A glutamate juts from a helix of the target, an acylphosphatase from Gammaproteobacteria, near a valine, a histidine and a tyrosine on a neighbouring strand. The binder is a nanobody, and residues are numbered sequentially along each chain, not by an antibody scheme.

Target: MNEQGPICYTGTVSGKVQGVFFRAEARENARRLGLTGWARNLRDGRVEFMVCGDRDPVETFVSWLHQGTPLSKVDEVRLTSAPYKQFSGFEILKDHD

Starting nanobody: QVQLVESGGGLVQAGGSLRLSCAASRRIRNINYMAWFRQAPGKEREFVAKIFWILGSATYGDSVKGRFTISRDKGKNTVYLQMDSLKPEDTAVYYCAASTSLYGSNAEGDYDYWGQGTQVTVSS

A model of the two together, with the target as the first chain:
Amino acid sequence: MNEQGPICYTGTVSGKVQGVFFRAEARENARRLGLTGWARNLRDGRVEFMVCGDRDPVETFVSWLHQGTPLSKVDEVRLTSAPYKQFSGFEILKDHD
Amino acid sequence: QVQLVESGGGLVQAGGSLRLSCAASRRIRNINYMAWFRQAPGKEREFVAKIFWILGSATYGDSVKGRFTISRDKGKNTVYLQMDSLKPEDTAVYYCAASTSLYGSNAEGDYDYWGQGTQVTVSS
């Protein structure tokens, strides 16, 4: 039983998370889970993201963010609830400051 | 090895309350969910409640929604089940469980660690 409608979280991932396929795997996981949003690299070495969808798939995605890719080392994931927003898919965006 | 230890079970009159606790003997790496299940004699194990460890969001089985509250204390590696407005139908052995899998569900097969159970008996 789904207790809530769709939700969104935005946040950042710190550690060895750029140049290790992190964003590509995030997109693949999000698409497999039916989630929408985006991910992008920040100039300071973090990955920034927004993820939206049903609560259980979002929780699975958040769990994956803490695990990362085999080549990555995730030090911290910061999350903030965000108002729901409609995206057409999950995309990798241009790098951002 | 990690052990889950339940406590707080016992005998209570209908309409009463109990609070169950479940502590891990040491921190479980990559824990995603902790949950409570219960099993009455002659019945299959039933999902009661789960909590997403990272964010604390809770999900409840229909038979307990509104009466039971799951919570956790990450610093103590402990999950709690506050049981209010207890009914004789709540009589069962209550099991604590933990999952490290990425996908959480209400199915017992998705849980990797289990406690030994604590008896809750609700008398009319």

All structures and outcomes here are computed, and none has been checked by experiment. Each trial alters the parent, the best design so far, which is initially the starting nanobody.

What happens if the binder's Phe52, in the CDR2 loop, changes to Ser? The parent has no reliable placement on the target, so its contacts are unknown.

Prediction: The substitution is expected to hurt. The placement stays uncertain, leaving no contacts to explain why.

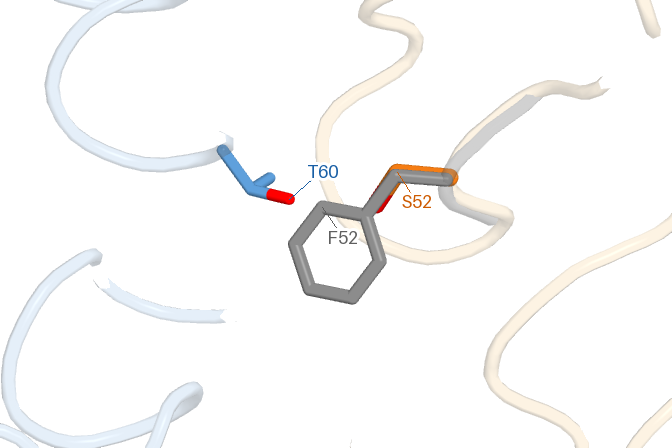
Phe52 to Ser near target Thr60, with the old binder laid onto the new pose; in close-ups, old side chains are gray, new ones orange and target residues blue. Here and below, any dashes link polar atoms that lie close in one sampled model; the text goes by what most predictions agree on, which may be fewer bonds.

What about Lys50 to Arg and Phe52 to Asn in CDR2, with Leu102 to Ser in CDR3? None has a known target partner.

Prediction: Together they are expected to hurt. No dependable pose emerges, and their effects cannot be separated.

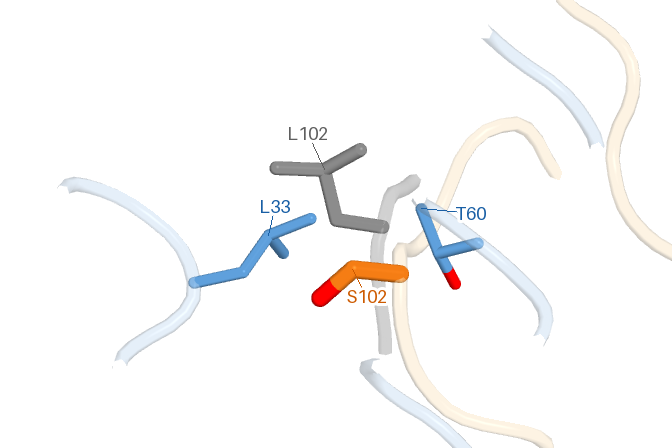
Leu102 to Ser near target Leu33 and Thr60, with the old binder laid onto the new pose.

How does the binder fare with Tyr33 to Gln in CDR1, Leu55 to Gly in CDR2 and Leu102 to Ile? The original contacts are again unknown.

Prediction: This set is also expected to hurt. With the pose unresolved, the cause is unclear.

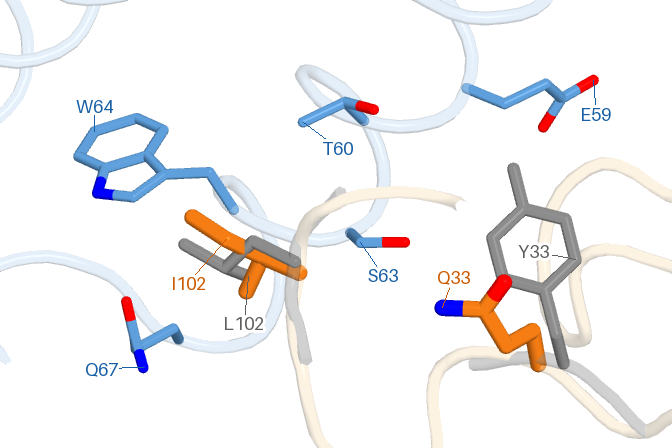
Leu102 to Ile and Tyr33 to Gln, with target Glu59, Thr60, Ser63, Trp64 and Gln67.

What does Tyr33 to Glu do alone? It trades a ring with no established partner for a negative charge.

Prediction: Little change is expected. The new glutamate finds no consistent target contact, and the starting nanobody remains the parent.

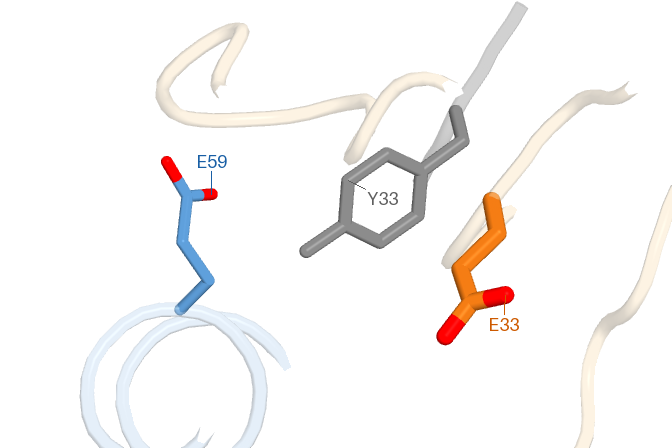
Tyr33 to Glu, with target Glu59.

What follows from Ile54 to Tyr in CDR2, with Leu102 to Pro and Gly104 to Pro in CDR3? None of the old residues can be placed against the target.

Prediction: The combination is expected to help, and all three substitutions enter the parent. The binder now has a defined pose, with Tyr54 against the target helix at Val62 and His66. Pro102 grazes target Glu59, Thr60 and Ser63, while Pro104 has no regular partner. The ring may supply an anchor and the prolines may stiffen CDR3, but their shares are unresolved.

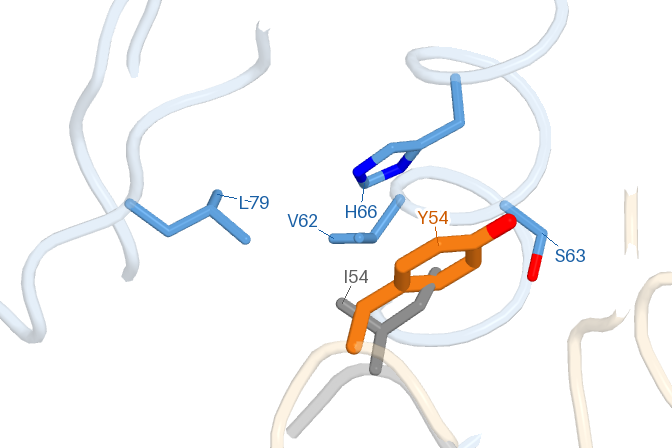
Ile54 to Tyr, with target Val62, Ser63, His66 and Leu79.

What if only Tyr54 returns to Ile? The tyrosine rests on target Val62 and His66.

Prediction: The reversal is expected to hurt badly. The pose becomes uncertain again, so the prolines appear insufficient without the broad ring at 54.

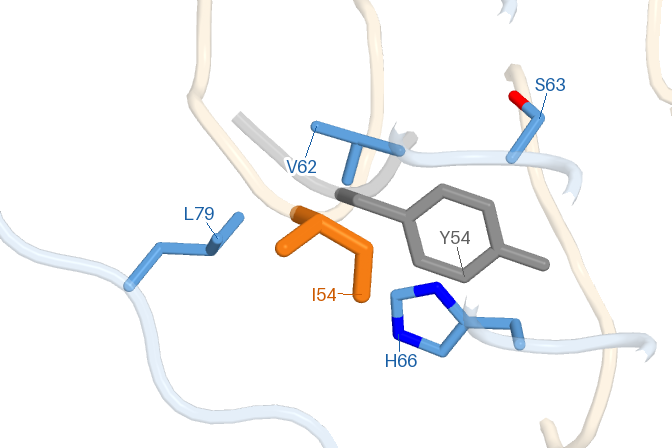
Tyr54 to Ile, with target Val62, Ser63, His66 and Leu79.

How does Phe52 to Leu turn out? The phenylalanine lies against target Glu59 and Val62.

Prediction: It is expected to hurt greatly, and the binder loses its defined placement. Leucine is also hydrophobic, so the ring's size and flatness probably matter.

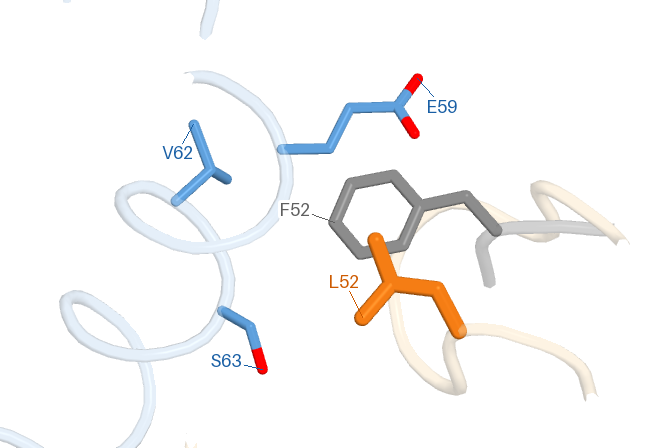
Phe52 to Leu, with target Glu59, Val62 and Ser63.

And Leu55 to Val? The binder's leucine touches Tyr9 and Leu79 on the target's strands.

Prediction: This is expected to make little difference, and the parent keeps leucine. Valine reaches Tyr9 alone, suggesting that the Leu79 contact is dispensable.

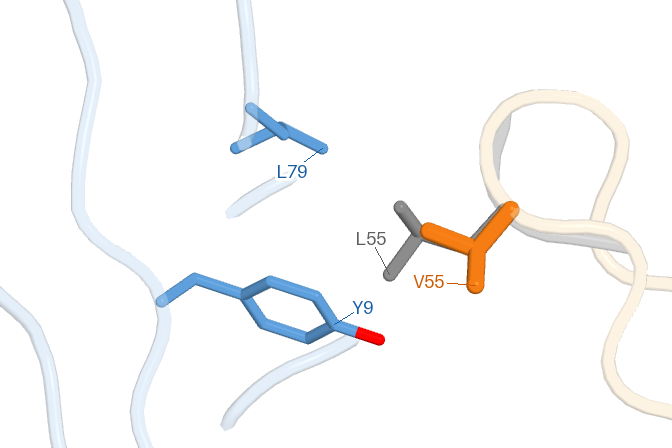
Leu55 to Val, with target Tyr9 and Leu79.

What comes of Ser57 to Phe in CDR2? The serine hydrogen-bonds to target Glu59.

Prediction: The substitution is expected to help greatly and is carried forward. Phe57 gives up that bond but spans target Ile7, Tyr9, Arg55 and Glu59. Charged side chains have nonpolar stems, so the ring probably buries considerable surface between strand and helix.

Elsewhere, binder Tyr33 settles against target Glu59, the Pro102 backbone hydrogen-bonds to target Thr60, and Pro104 meets target Asp56. Binder Tyr103 loses its hydrogen bond and packing with Asp56.

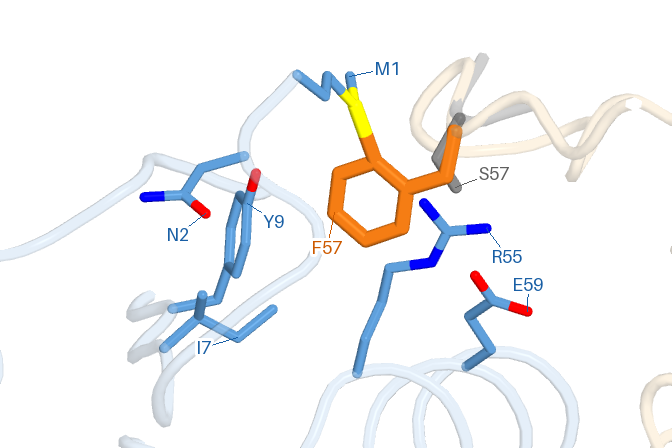
Ser57 to Phe, with target Ile7, Tyr9, Arg55 and Glu59.

What is the effect of Ala58 to Thr in CDR2 with Asp110 to Arg in CDR3? The alanine's backbone hydrogen-bonds to target Arg55, while the aspartate has no lasting target contact.

Prediction: The pair is expected to help, and both join the parent. Thr58 keeps the backbone bond and adds another to target Asn2, while Arg110 also lacks a steady partner. The added bond may contribute, as may the change in charge, but neither substitution is tried alone.

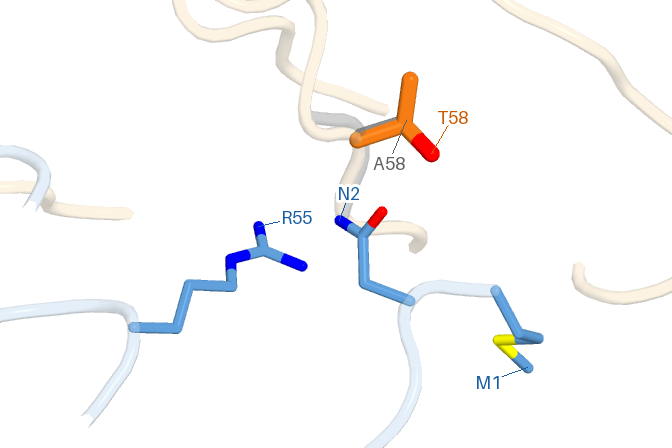
Ala58 to Thr, with target Met1, Asn2 and Arg55.

What if Phe57 to Val accompanies Tyr103 to Met? Phe57 covers target Ile7, Tyr9, Arg55 and Glu59, and Tyr103 leans on target Thr60.

Prediction: These are expected to hurt severely. Val57 retains only Arg55, and Met103 just brushes Thr60. Lost packing at either position could be responsible.

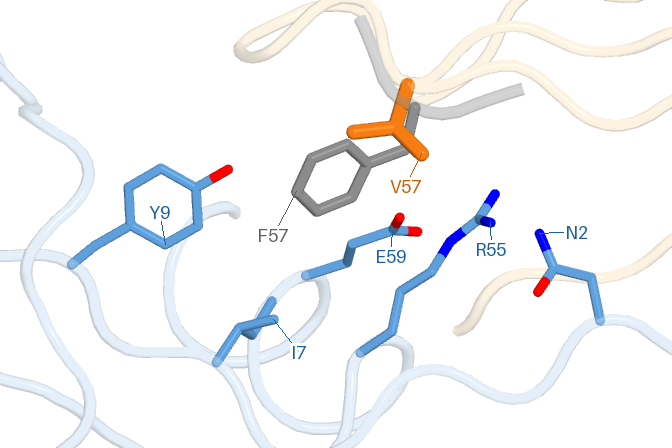
Phe57 to Val, with target Ile7, Tyr9, Arg55 and Glu59.

How does Tyr54 to Trp compare? In this parent, the tyrosine contacts target Val62, Ser63 and His66.

Prediction: The result is expected to be about even, so tyrosine stays. Trp54 covers Val62 and His66, and binder Asn32 gains a hydrogen bond to Ser63. Either large aromatic seems to suit this patch.

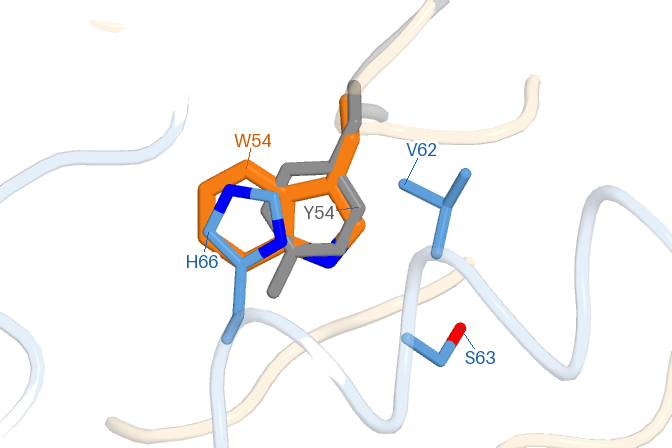
Tyr54 to Trp, with target Val62, Ser63 and His66.

What about Tyr33 to Asn with Leu55 to Val? Tyr33 both hydrogen-bonds to target Glu59 and lies against it, while Leu55 meets target Tyr9 and Leu79.

Prediction: The two are expected to hurt a great deal. Asn33 scarcely reaches Glu59, and Val55 keeps only Tyr9. Since Val55 was neutral in an earlier parent, losing Tyr33 is the likelier cause. That ring presumably matters more now than in the starting nanobody, which had no settled pose.

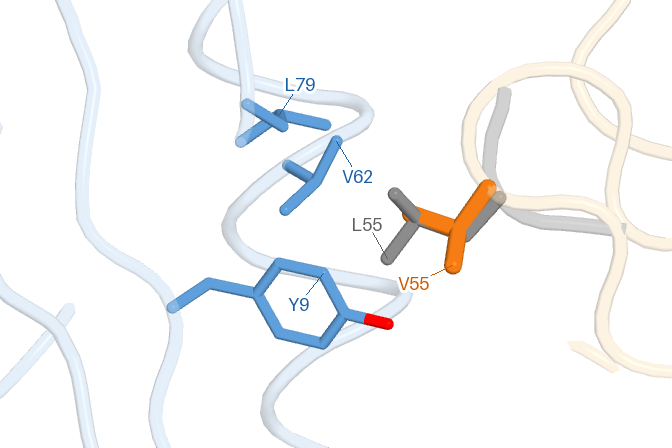
Leu55 to Val, with target Tyr9, Val62 and Leu79.

Where do Tyr54 to Ile and Phe57 to Ser lead together? The first ring touches target Val62, Ser63 and His66, and the second touches target Ile7, Tyr9, Arg55 and Glu59.

Prediction: Restoring both starting residues is expected to hurt heavily. Ile54 still meets Val62 and His66, Ser57 bonds to Glu59, and binder Asn32 bonds to Ser63. The hydrogen bonds apparently cannot replace the rings, in keeping with the earlier single substitutions.

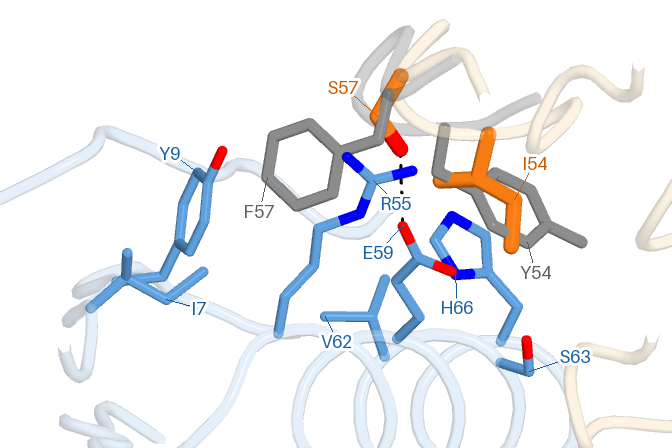
Phe57 to Ser and Tyr54 to Ile, with target Ile7, Tyr9, Arg55, Glu59, Val62 and His66.

What does Phe57 to Pro do? The phenylalanine links target Ile7 and Tyr9 on the strand with Arg55 and Glu59 on the helix.

Prediction: This is expected to hurt sharply. Proline only skims Arg55 and Glu59 and misses the strand. Like serine and valine, it is probably too short, and it may also distort CDR2.

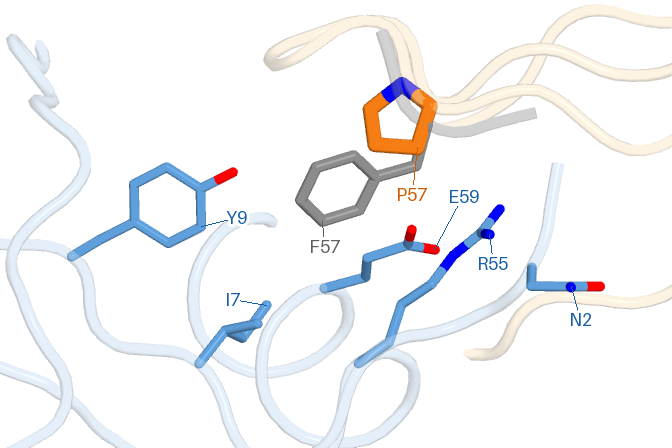
Phe57 to Pro, with target Ile7, Tyr9, Arg55 and Glu59.

How does Tyr54 to Lys fare? The ring being replaced sits on target Val62, Ser63 and His66.

Prediction: Lysine is expected to hurt substantially. It still touches Val62 and His66, and binder Asn32 bonds to Ser63, but binder Tyr33 no longer lies against target Glu59. A flexible, charged chain probably covers the patch less well than a flat ring.

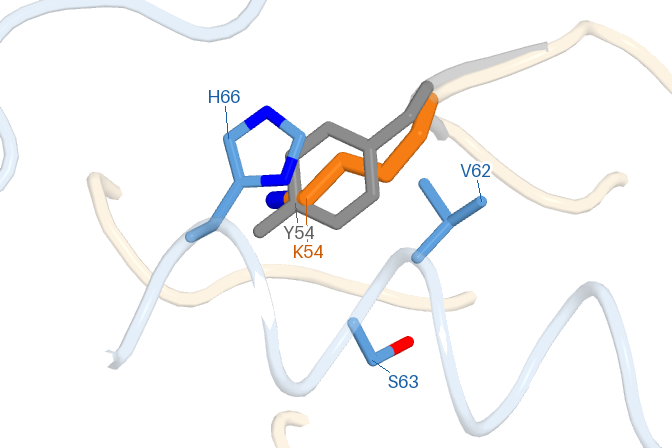
Tyr54 to Lys, with target Val62, Ser63 and His66.

What results from Tyr33 to Phe, Phe52 to Asp and Thr58 to Ile? Tyr33 bonds to and rests on target Glu59, Phe52 touches Glu59 and Val62, and the Thr58 backbone bonds to target Asn2 and Arg55.

Prediction: The trio is expected to hurt badly, and no trustworthy pose remains. Phe33 lacks the bonding hydroxyl, and Asp52 could repel Glu59, but no single substitution can be blamed.

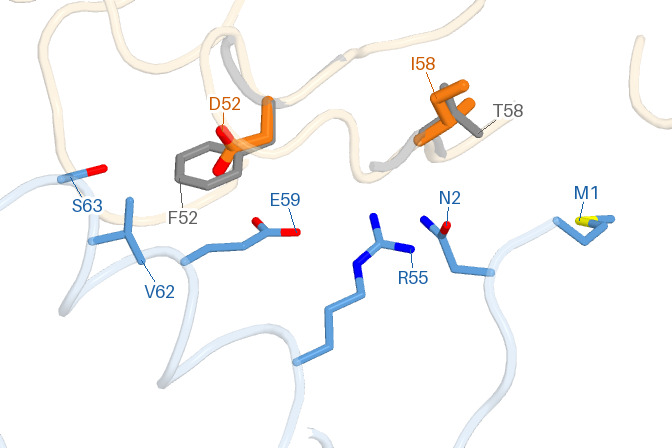
Phe52 to Asp and Thr58 to Ile, overlaid on the parent's pose, with target Asn2, Arg55, Glu59 and Val62.

What does Phe52 to Leu do in the present parent, which has gained Phe57, Thr58 and Arg110? The ring at 52 still contacts target Glu59 and Val62.

Prediction: Once more it is expected to hurt greatly. The pose shifts, and Leu52 meets target Arg55 and Glu59. New backbone hydrogen bonds join binder Ile31 to target Ser63, and binder Trp53 and Tyr54 to Glu59. However, binder Tyr33 loses Glu59 and binder Leu55 loses target Leu79, suggesting that Phe52 keeps its neighbours in position.

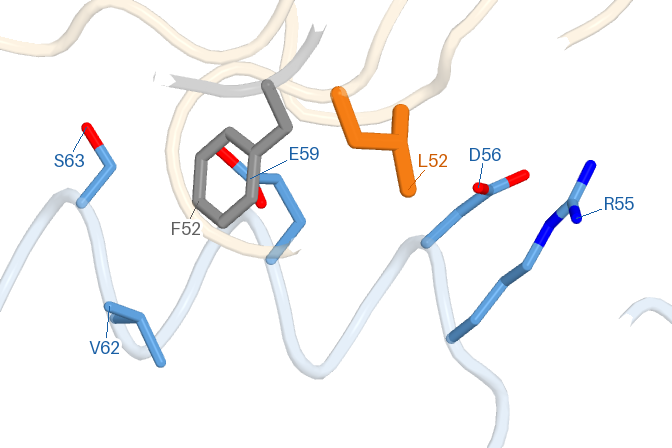
Phe52 to Leu, with target Arg55, Asp56, Glu59, Val62 and Ser63.

The best design overall carries Ile54 to Tyr, Ser57 to Phe, Ala58 to Thr, Leu102 to Pro, Gly104 to Pro and Asp110 to Arg. It is predicted to be far better than the start, with a confidently modelled interface.

Final nanobody: QVQLVESGGGLVQAGGSLRLSCAASRRIRNINYMAWFRQAPGKEREFVAKIFWYLGFTTYGDSVKGRFTISRDKGKNTVYLQMDSLKPEDTAVYYCAASTSPYPSNAEGRYDYWGQGTQVTVSS

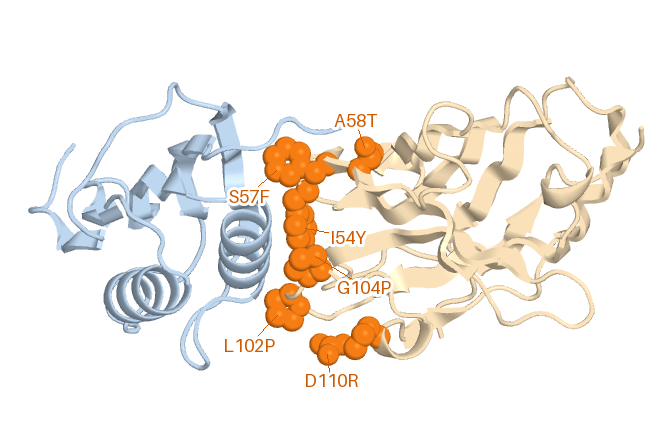
The whole final complex, with the target pale blue, the binder pale orange and side chains that differ from the start as orange spheres.

For this target, the predictions favor aromatic side chains around its Glu59 and the adjoining nonpolar surface. CDR2 carries most of the interface, with Phe52 against target Glu59 and Val62, Tyr or Trp at 54 over target Val62 and His66, and Phe57 reaching from the helix to target Ile7 and Tyr9. Binder Tyr33 appears to offer Glu59 both a ring and a hydrogen bond, while binder position 55 accepts Leu or Val.

The supporting contacts are less well tested. Binder Thr58 and Thr59 bond to target Arg55, Thr58 also bonds to target Asn2, and binder Asn32 rests on target Ser63. In CDR3, Pro102 and Tyr103 meet target Thr60, and Pro104 meets target Asp56. The predictions argue against replacing the rings at binder positions 52, 54 and 57 with smaller, aliphatic or charged side chains, even when new hydrogen bonds appear in exchange.